Q: The target is a bacterial type I restriction modification DNA specificity domain-containing protein.

Target sequence: MSEWKEYKLGMLGWVITGKTPSKNNPVDWGNEIPFITPSDYKNYGKFARAADRNLSQIGVERLRNKILPPNSILVTCIGSDMGKVVMNKIGVITNQQINSIIPDSNLVLC

Starting minibinder: SNDLYSEMLYNIVKSQIEKEKPKDIKYGITPEFLKNISISKGDIEELKEQLKEANKLIKELLKEKQ

Co-folded model of the target and the binder:
């Protein structure tokens, strides 16, 4: 007979699905932050690094609600790379094949 | 900061996906799959303890700047 409280990952952080800029908005692409897809993982160990494409400052503003802060957890969710997990050290965005967790320690201390 | 908390969550997520991937992931690793990863009581207690120690250190550093 013991009391136990079941915690779920969704109680410890925020889950975000990536989003790809519309193909008809070339101004969204540039050099401001990495746009990570599963193919970029081939050069990563635990930590995400450079990506093949990057958002411009305009792209960042358009997709600001999808930008992952440093130390988020990026999970490839489908395809041959399904289950690969990396962390980012700088702000990044991902495509829709990656679901990510933004840790939030305030959620557990209350 | 959140670096240690994030590192612990990374290890939990990676471990759970390795355990569940061959038998329970039929249509990919959905947002619902991630949200529902169970966290053990021991892991929660360790997370809370590490956060308490970090906050204590931060409070002590702020006192020195007064």
């Amino acid at each position: 007979m013991s009391e136990w409280k079941e915690y779920k990952l969704g109680m410890l952080g925020w889950v975000i699905t990536g989003k790809t800029p519309s193909k008809n908005n070339p101004v969204d692409w540039g050099n401001e932050i990495p746009f990570i897809t599963p193919s970029d993982y081939k050069n990563y160990g635990k930590f995400a690094r450079a990506a093949d494409r990057n958002l411009s400052q305009i792209g960042v503003e358009r997709l600001r609600n999808k930008i992952l802060p440093p130390n988020s957890i990026l999970v490839t969710c489908i395809g041959s790379d399904m289950g690969k997990v990396v962390m980012n050290k700088i702000g990044v965005i991902t495509n829709q094949q990656i679901n990510s967790i933004i840790p939030d320690s305030n959620l557990v201390l209350c | 900061s959140n670096d240690l908390y994030s590192e612990m969550l990374y290890n939990i997520v990676k471990s759970q996906i390795e355990k569940e991937k061959p038998k329970d992931i039929k249509y990919g690793i959905t947002p619902e799959f991630l949200k529902n990863i169970s966290i053990s009581k021991g892991d929660i207690e360790e997370l809370k303890e590490q956060l308490k120690e970090a906050n204590k250190l931060i409070k002590e550093l702020l006192k020195e700047k007064q």

All structures and outcomes here are computed predictions, not measurements.

What happens in the first round, with prolines in place of the binder's Leu4 and Gly28?

A: The variant ranks higher and becomes the working design. Pro28 brushes target Cys77 and Met82, as glycine does, and also reaches Ile78, while position 4 makes no lasting contact either way. Proline may stiffen the loop at 28, but neighbouring Ile29 loses some contacts, and neither mutation can be credited alone.

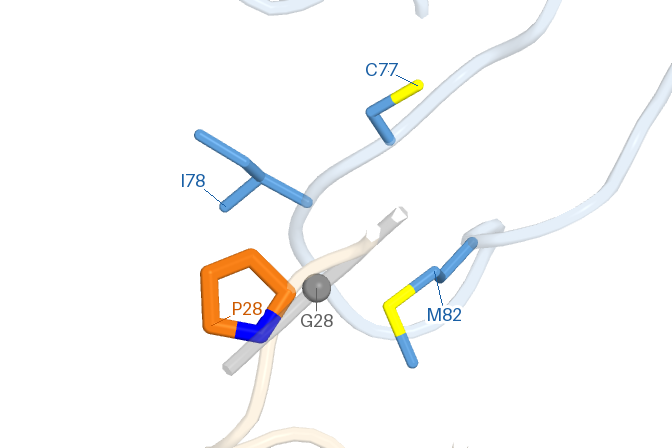
Proline (orange) in place of Gly28 (gray), with target Cys77, Ile78 and Met82 (blue). Here and below, any dashes link polar atoms that lie close in one sampled model; a bond that most other predictions lack is treated as absent in the text.

Q: What about histidine in place of Asp3 and tyrosine in place of Lys35?

A: That ranks lower, so both are dropped. Tyr35 keeps lysine's backbone hydrogen bonds to target Leu9 and Gly10 and adds a bond to Val15's backbone. Position 3 still only grazes target Asn71. These contacts don't explain the decline.

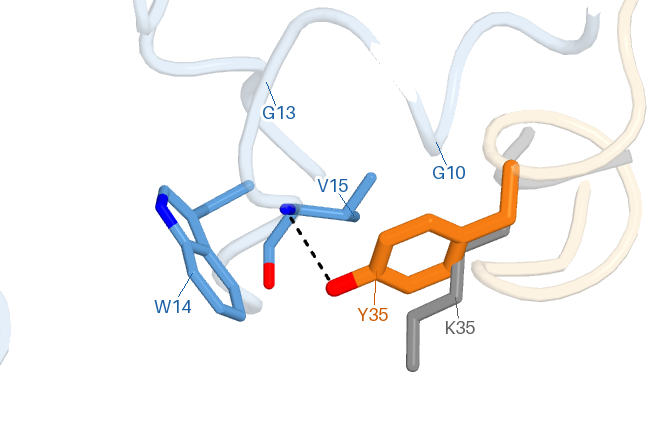
Tyrosine in place of Lys35, near target Gly10 and Val15.

Q: And isoleucine in place of Ser6, with aspartate in place of Pro31?

A: The pair is predicted to weaken binding. Ile6 meets target Asn71 and Pro103 as serine does, but Asp31 gives up proline's packing against target Asn99, which may contribute. Binder Tyr5 also loses its hydrogen bond to the backbone of target Leu12.

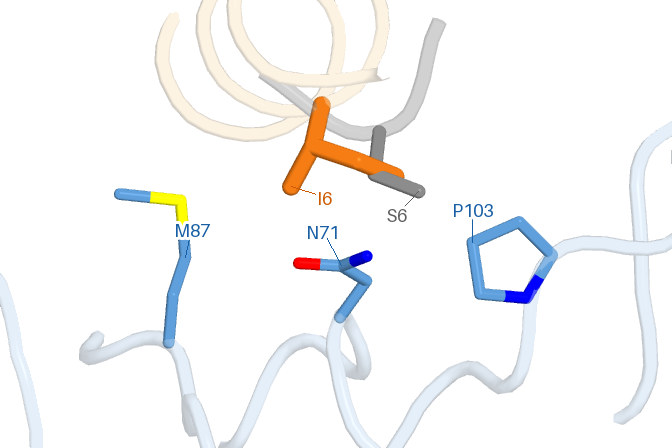
Isoleucine in place of Ser6, beside target Asn71, Met87 and Pro103.

Q: How do phenylalanine in place of Glu7 and tryptophan in place of Ile39 fare?

A: They rank far lower, with no reliable model of the complex. In the working design, Glu7 forms a salt bridge with target Lys46, and Ile39 nestles against target Tyr7, Lys8, Leu9 and Leu12. Losing the charge, crowding that patch, or both could be responsible.

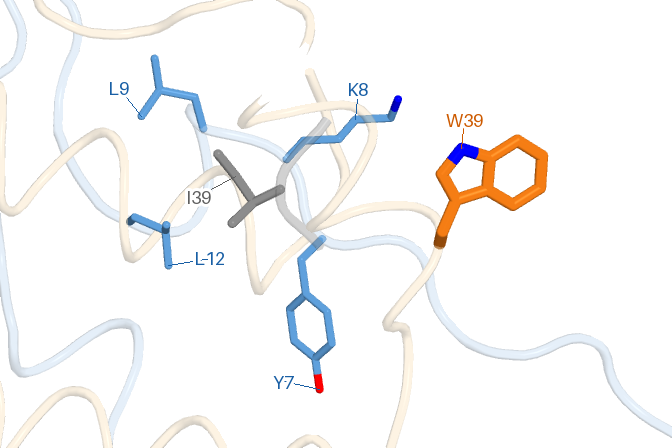
Tryptophan in place of Ile39, overlaid on the working design's pose near target Tyr7, Leu9 and Leu12.

Q: What follows from leucine in place of Ile29 and valine in place of Ile39?

A: Predicted binding weakens. Both loop residues keep their backbone bonds, and Leu29 adds one to target Asn99. The smaller Val39, however, no longer packs against target Lys8 and Leu9, suggesting that it underfills the site.

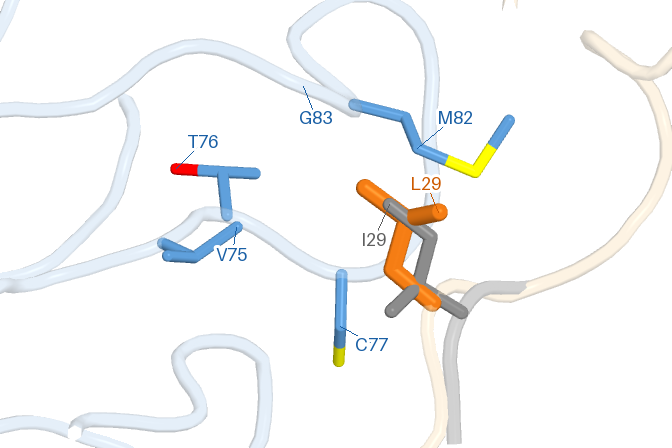
Leucine in place of Ile29, near target Val75, Cys77 and Met82.

Q: Tyrosine in place of Asp3, and asparagine in place of Ser38?

A: This ranks far lower, and the binder cannot be placed with confidence. Asp3 only skims target Asn71, and Ser38 lightly touches target Glu6, Tyr7 and Lys8, so the original contacts leave the large fall unexplained.

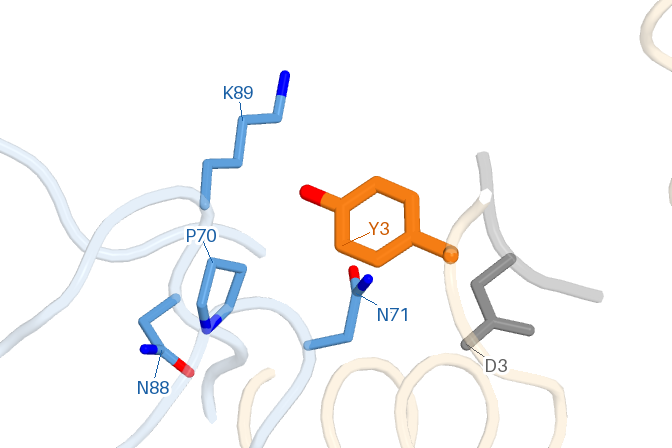
Tyrosine in place of Asp3, overlaid on the working design's pose near target Asn71 and Lys89.

Q: What of arginine in place of the binder's Leu9, with leucine in place of Ile39?

A: They are predicted to weaken binding greatly, leaving the bound arrangement uncertain. Binder Leu9, in the first helix, sits among target Leu9, Leu12, Ile73 and Pro103. That nonpolar pocket probably suits a charge poorly, though reshaping position 39 may also matter.

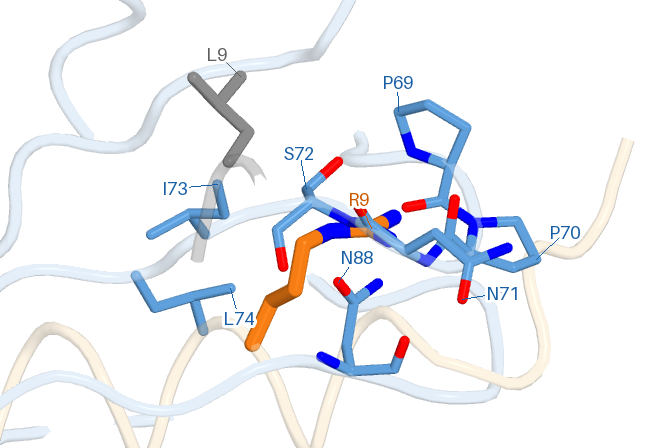
Arginine in place of binder Leu9, overlaid on the working design's pose near target Asn71 and Ile73.

Q: Suppose there is tryptophan in place of Tyr5 and leucine in place of Lys35?

A: The design ranks lower. Tyr5 bonds to target Leu12's backbone and lies against Pro103, Asp104, Ser105 and Val108. Tryptophan, bulkier and lacking the hydroxyl, retains only Ser105. Leu35 preserves lysine's contacts, making position 5 the likelier cause.

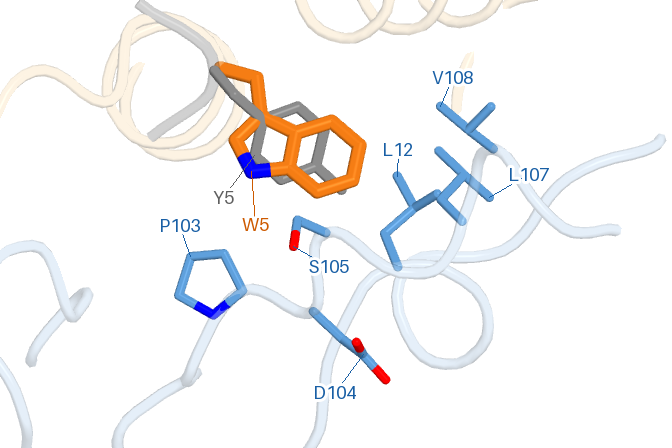
Tryptophan in place of Tyr5, near target Leu12, Pro103 and Ser105.

Q: And asparagine in place of Tyr5, with serine in place of Ile39?

A: That ranks far lower and yields no dependable pose. Both mutations put smaller, polar side chains where larger ones contact target Leu12 and its surroundings, plausibly leaving that nonpolar surface poorly covered.

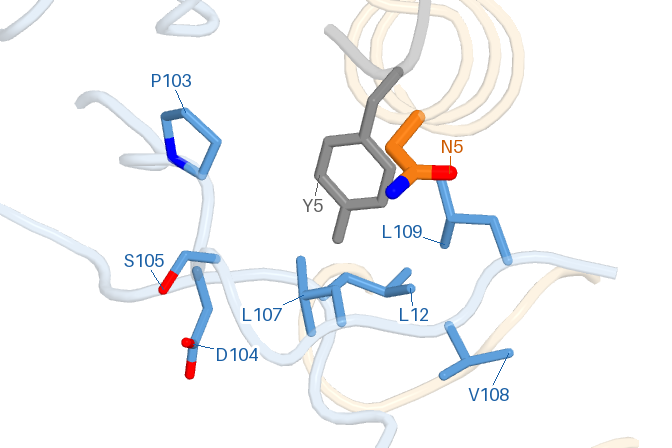
Asparagine in place of Tyr5, near target Leu12, Pro103 and Val108.

Q: How does the round with leucine in place of Glu7 and methionine in place of Asn55 go?

A: Binding is predicted to weaken sharply, and no trustworthy pose emerges. Asn55 merely grazes target Leu109, whereas replacing Glu7 again removes the charge that pairs with target Lys46. This points to the salt bridge without isolating it.

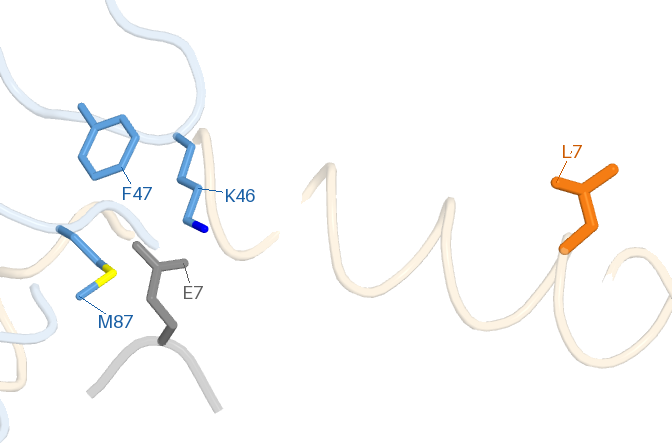
Leucine in place of Glu7, overlaid on the working design's pose near target Lys46, Phe47 and Met87.

Q: What about glutamine in place of Ile39 and arginine in place of Lys48?

A: Together they rank far lower. Gln39 loses isoleucine's packing and its backbone bond to target Tyr7, making only glancing contacts. Arg48 stays against target Val108 and gains a bond to its backbone, apparently too little to compensate.

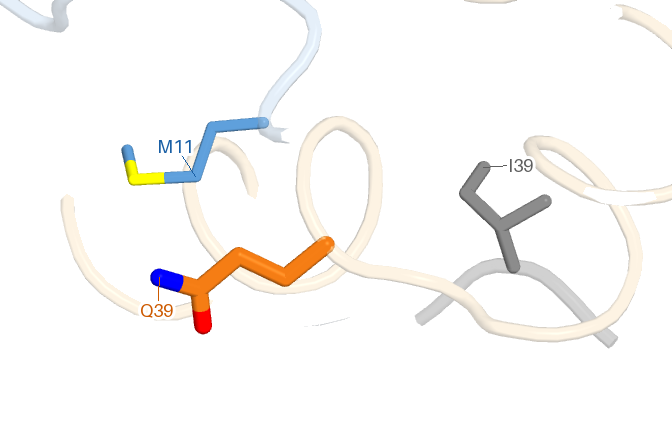
Glutamine in place of Ile39, near target Met11, with the earlier binder overlaid on the new pose.

Q: Tyrosine in place of Pro31, and valine in place of Ile44?

A: The result ranks lower. Position 31 trades target Asn99 for Val15, while the shorter Val44, in the third helix, keeps target Tyr7 but loses Leu12. Binder Ile39 also sheds contacts, so looser packing may be the cost.

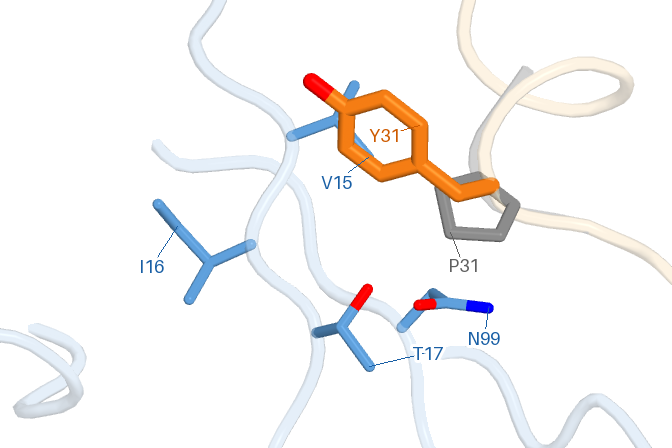
Tyrosine in place of Pro31, near target Val15, Thr17 and Asn99.

Q: What if leucine in place of Ile29 comes with glutamine in place of Leu47?

A: Weaker binding is predicted. Leu29 again holds target Cys77 and Met82 and bonds to Asn99, while Gln47 loses a faint contact with target Leu12. In both rounds with Leu29, binder Leu9 slips off target Ile73, hinting at a cost beyond the loop.

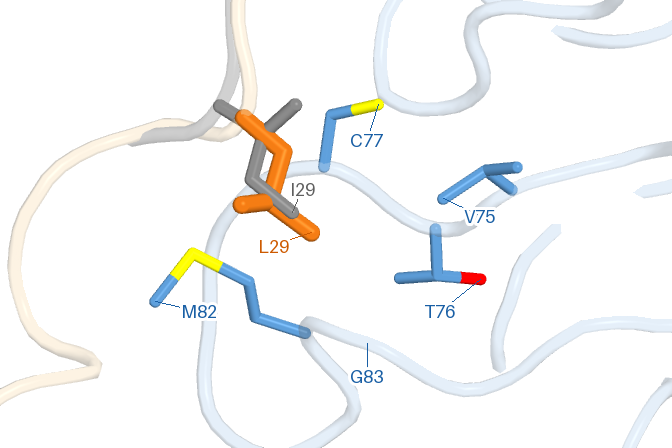
Leucine in place of Ile29, beside target Cys77, Met82 and Gly83.

Q: And arginine in place of Tyr5, with leucine in place of Lys48?

A: This pair ranks lower. Arg5 makes no stable contact, forfeiting tyrosine's packing and hydrogen bond, while position 48 shifts from target Val108 to Leu109. Losing the ring is a plausible cause.

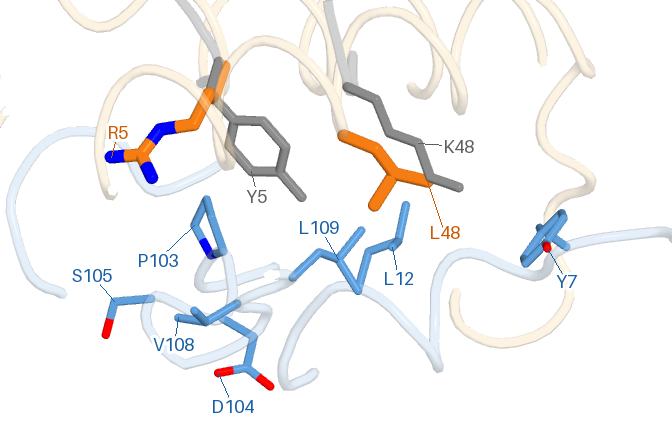
Arginine in place of Tyr5 and leucine in place of Lys48, near target Leu12, Val108 and Leu109.

Q: How about tyrosine in place of Ser6 and aspartate in place of Asn11?

A: They are predicted to strengthen binding, and both join the working design. Tyr6 offers a broader surface to serine's partners, target Asn71 and Pro103. Unlike asparagine, Asp11 just reaches target Lys46, whose opposite charge may attract it. Binder Tyr10 gains a bond to target Val85's backbone, although binder Tyr5 loses its hydrogen bond and some packing. Either mutation could account for the gain.

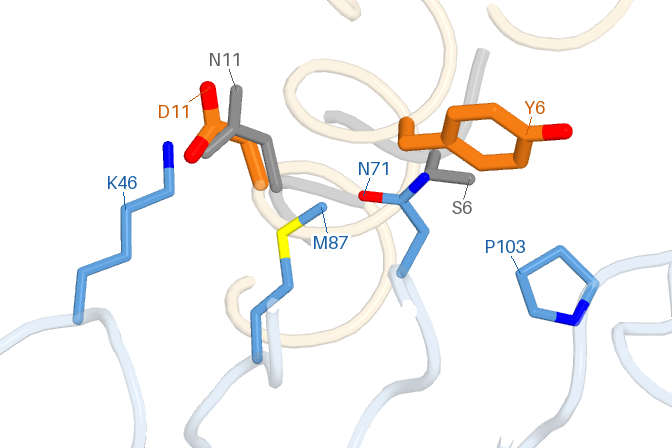
Tyrosine in place of Ser6 and aspartate in place of Asn11, near target Lys46, Asn71 and Pro103.

Q: What happens with serine back in place of Tyr6, plus lysine in place of Pro22?

A: It ranks lower, and neither is kept. Ser6 retains target Pro103 but not Asn71, and Lys22 loses proline's light touch on target Met82. Binder Tyr5 recovers its contacts, but binder Tyr10 and Lys21 lose hydrogen bonds. This fits a useful Tyr6, though losing proline could also disturb the loop.

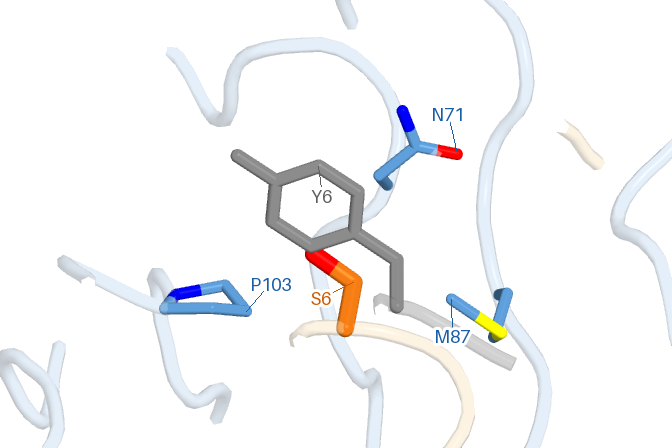
Serine in place of Tyr6, beside target Asn71, Met87 and Pro103.

Q: Which design ranks highest overall?

A: The one carrying Pro4, Tyr6, Asp11 and Pro28. It ranks higher than the start, and its interface is confidently predicted.

Final sequence: SNDPYYEMLYDIVKSQIEKEKPKDIKYPITPEFLKNISISKGDIEELKEQLKEANKLIKELLKEKQ

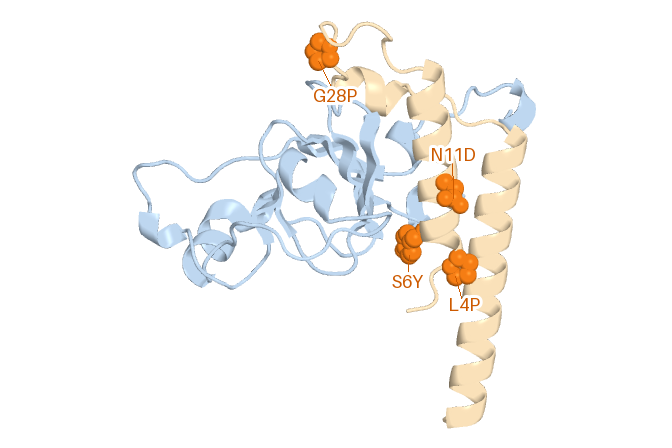
The final complex, with the target pale blue, the binder pale orange and the mutated side chains as orange spheres.

Q: So what does this target want from a binder?

A: The predictions favor well-fitted nonpolar packing, supported by backbone hydrogen bonds. In the first helix, that means tyrosines at 5, 6 and 10, leucine at 9 against target Ile73 and Pro103, and glutamate at 7 facing target Lys46, perhaps helped by aspartate at 11. Binder Val13, Ile17, Leu34, Ile44 and Leu51 extend the packing, while positions 29, 35, 37 and 39 pair with the target's backbone.

Isoleucine looks best suited to position 39, since every variant replacing it ranks lower. The predictions also argue against a charge at 9, a nonpolar residue at 7, and replacing Tyr5 or Pro31. Because the mutations all come in pairs, each single-position preference remains an inference.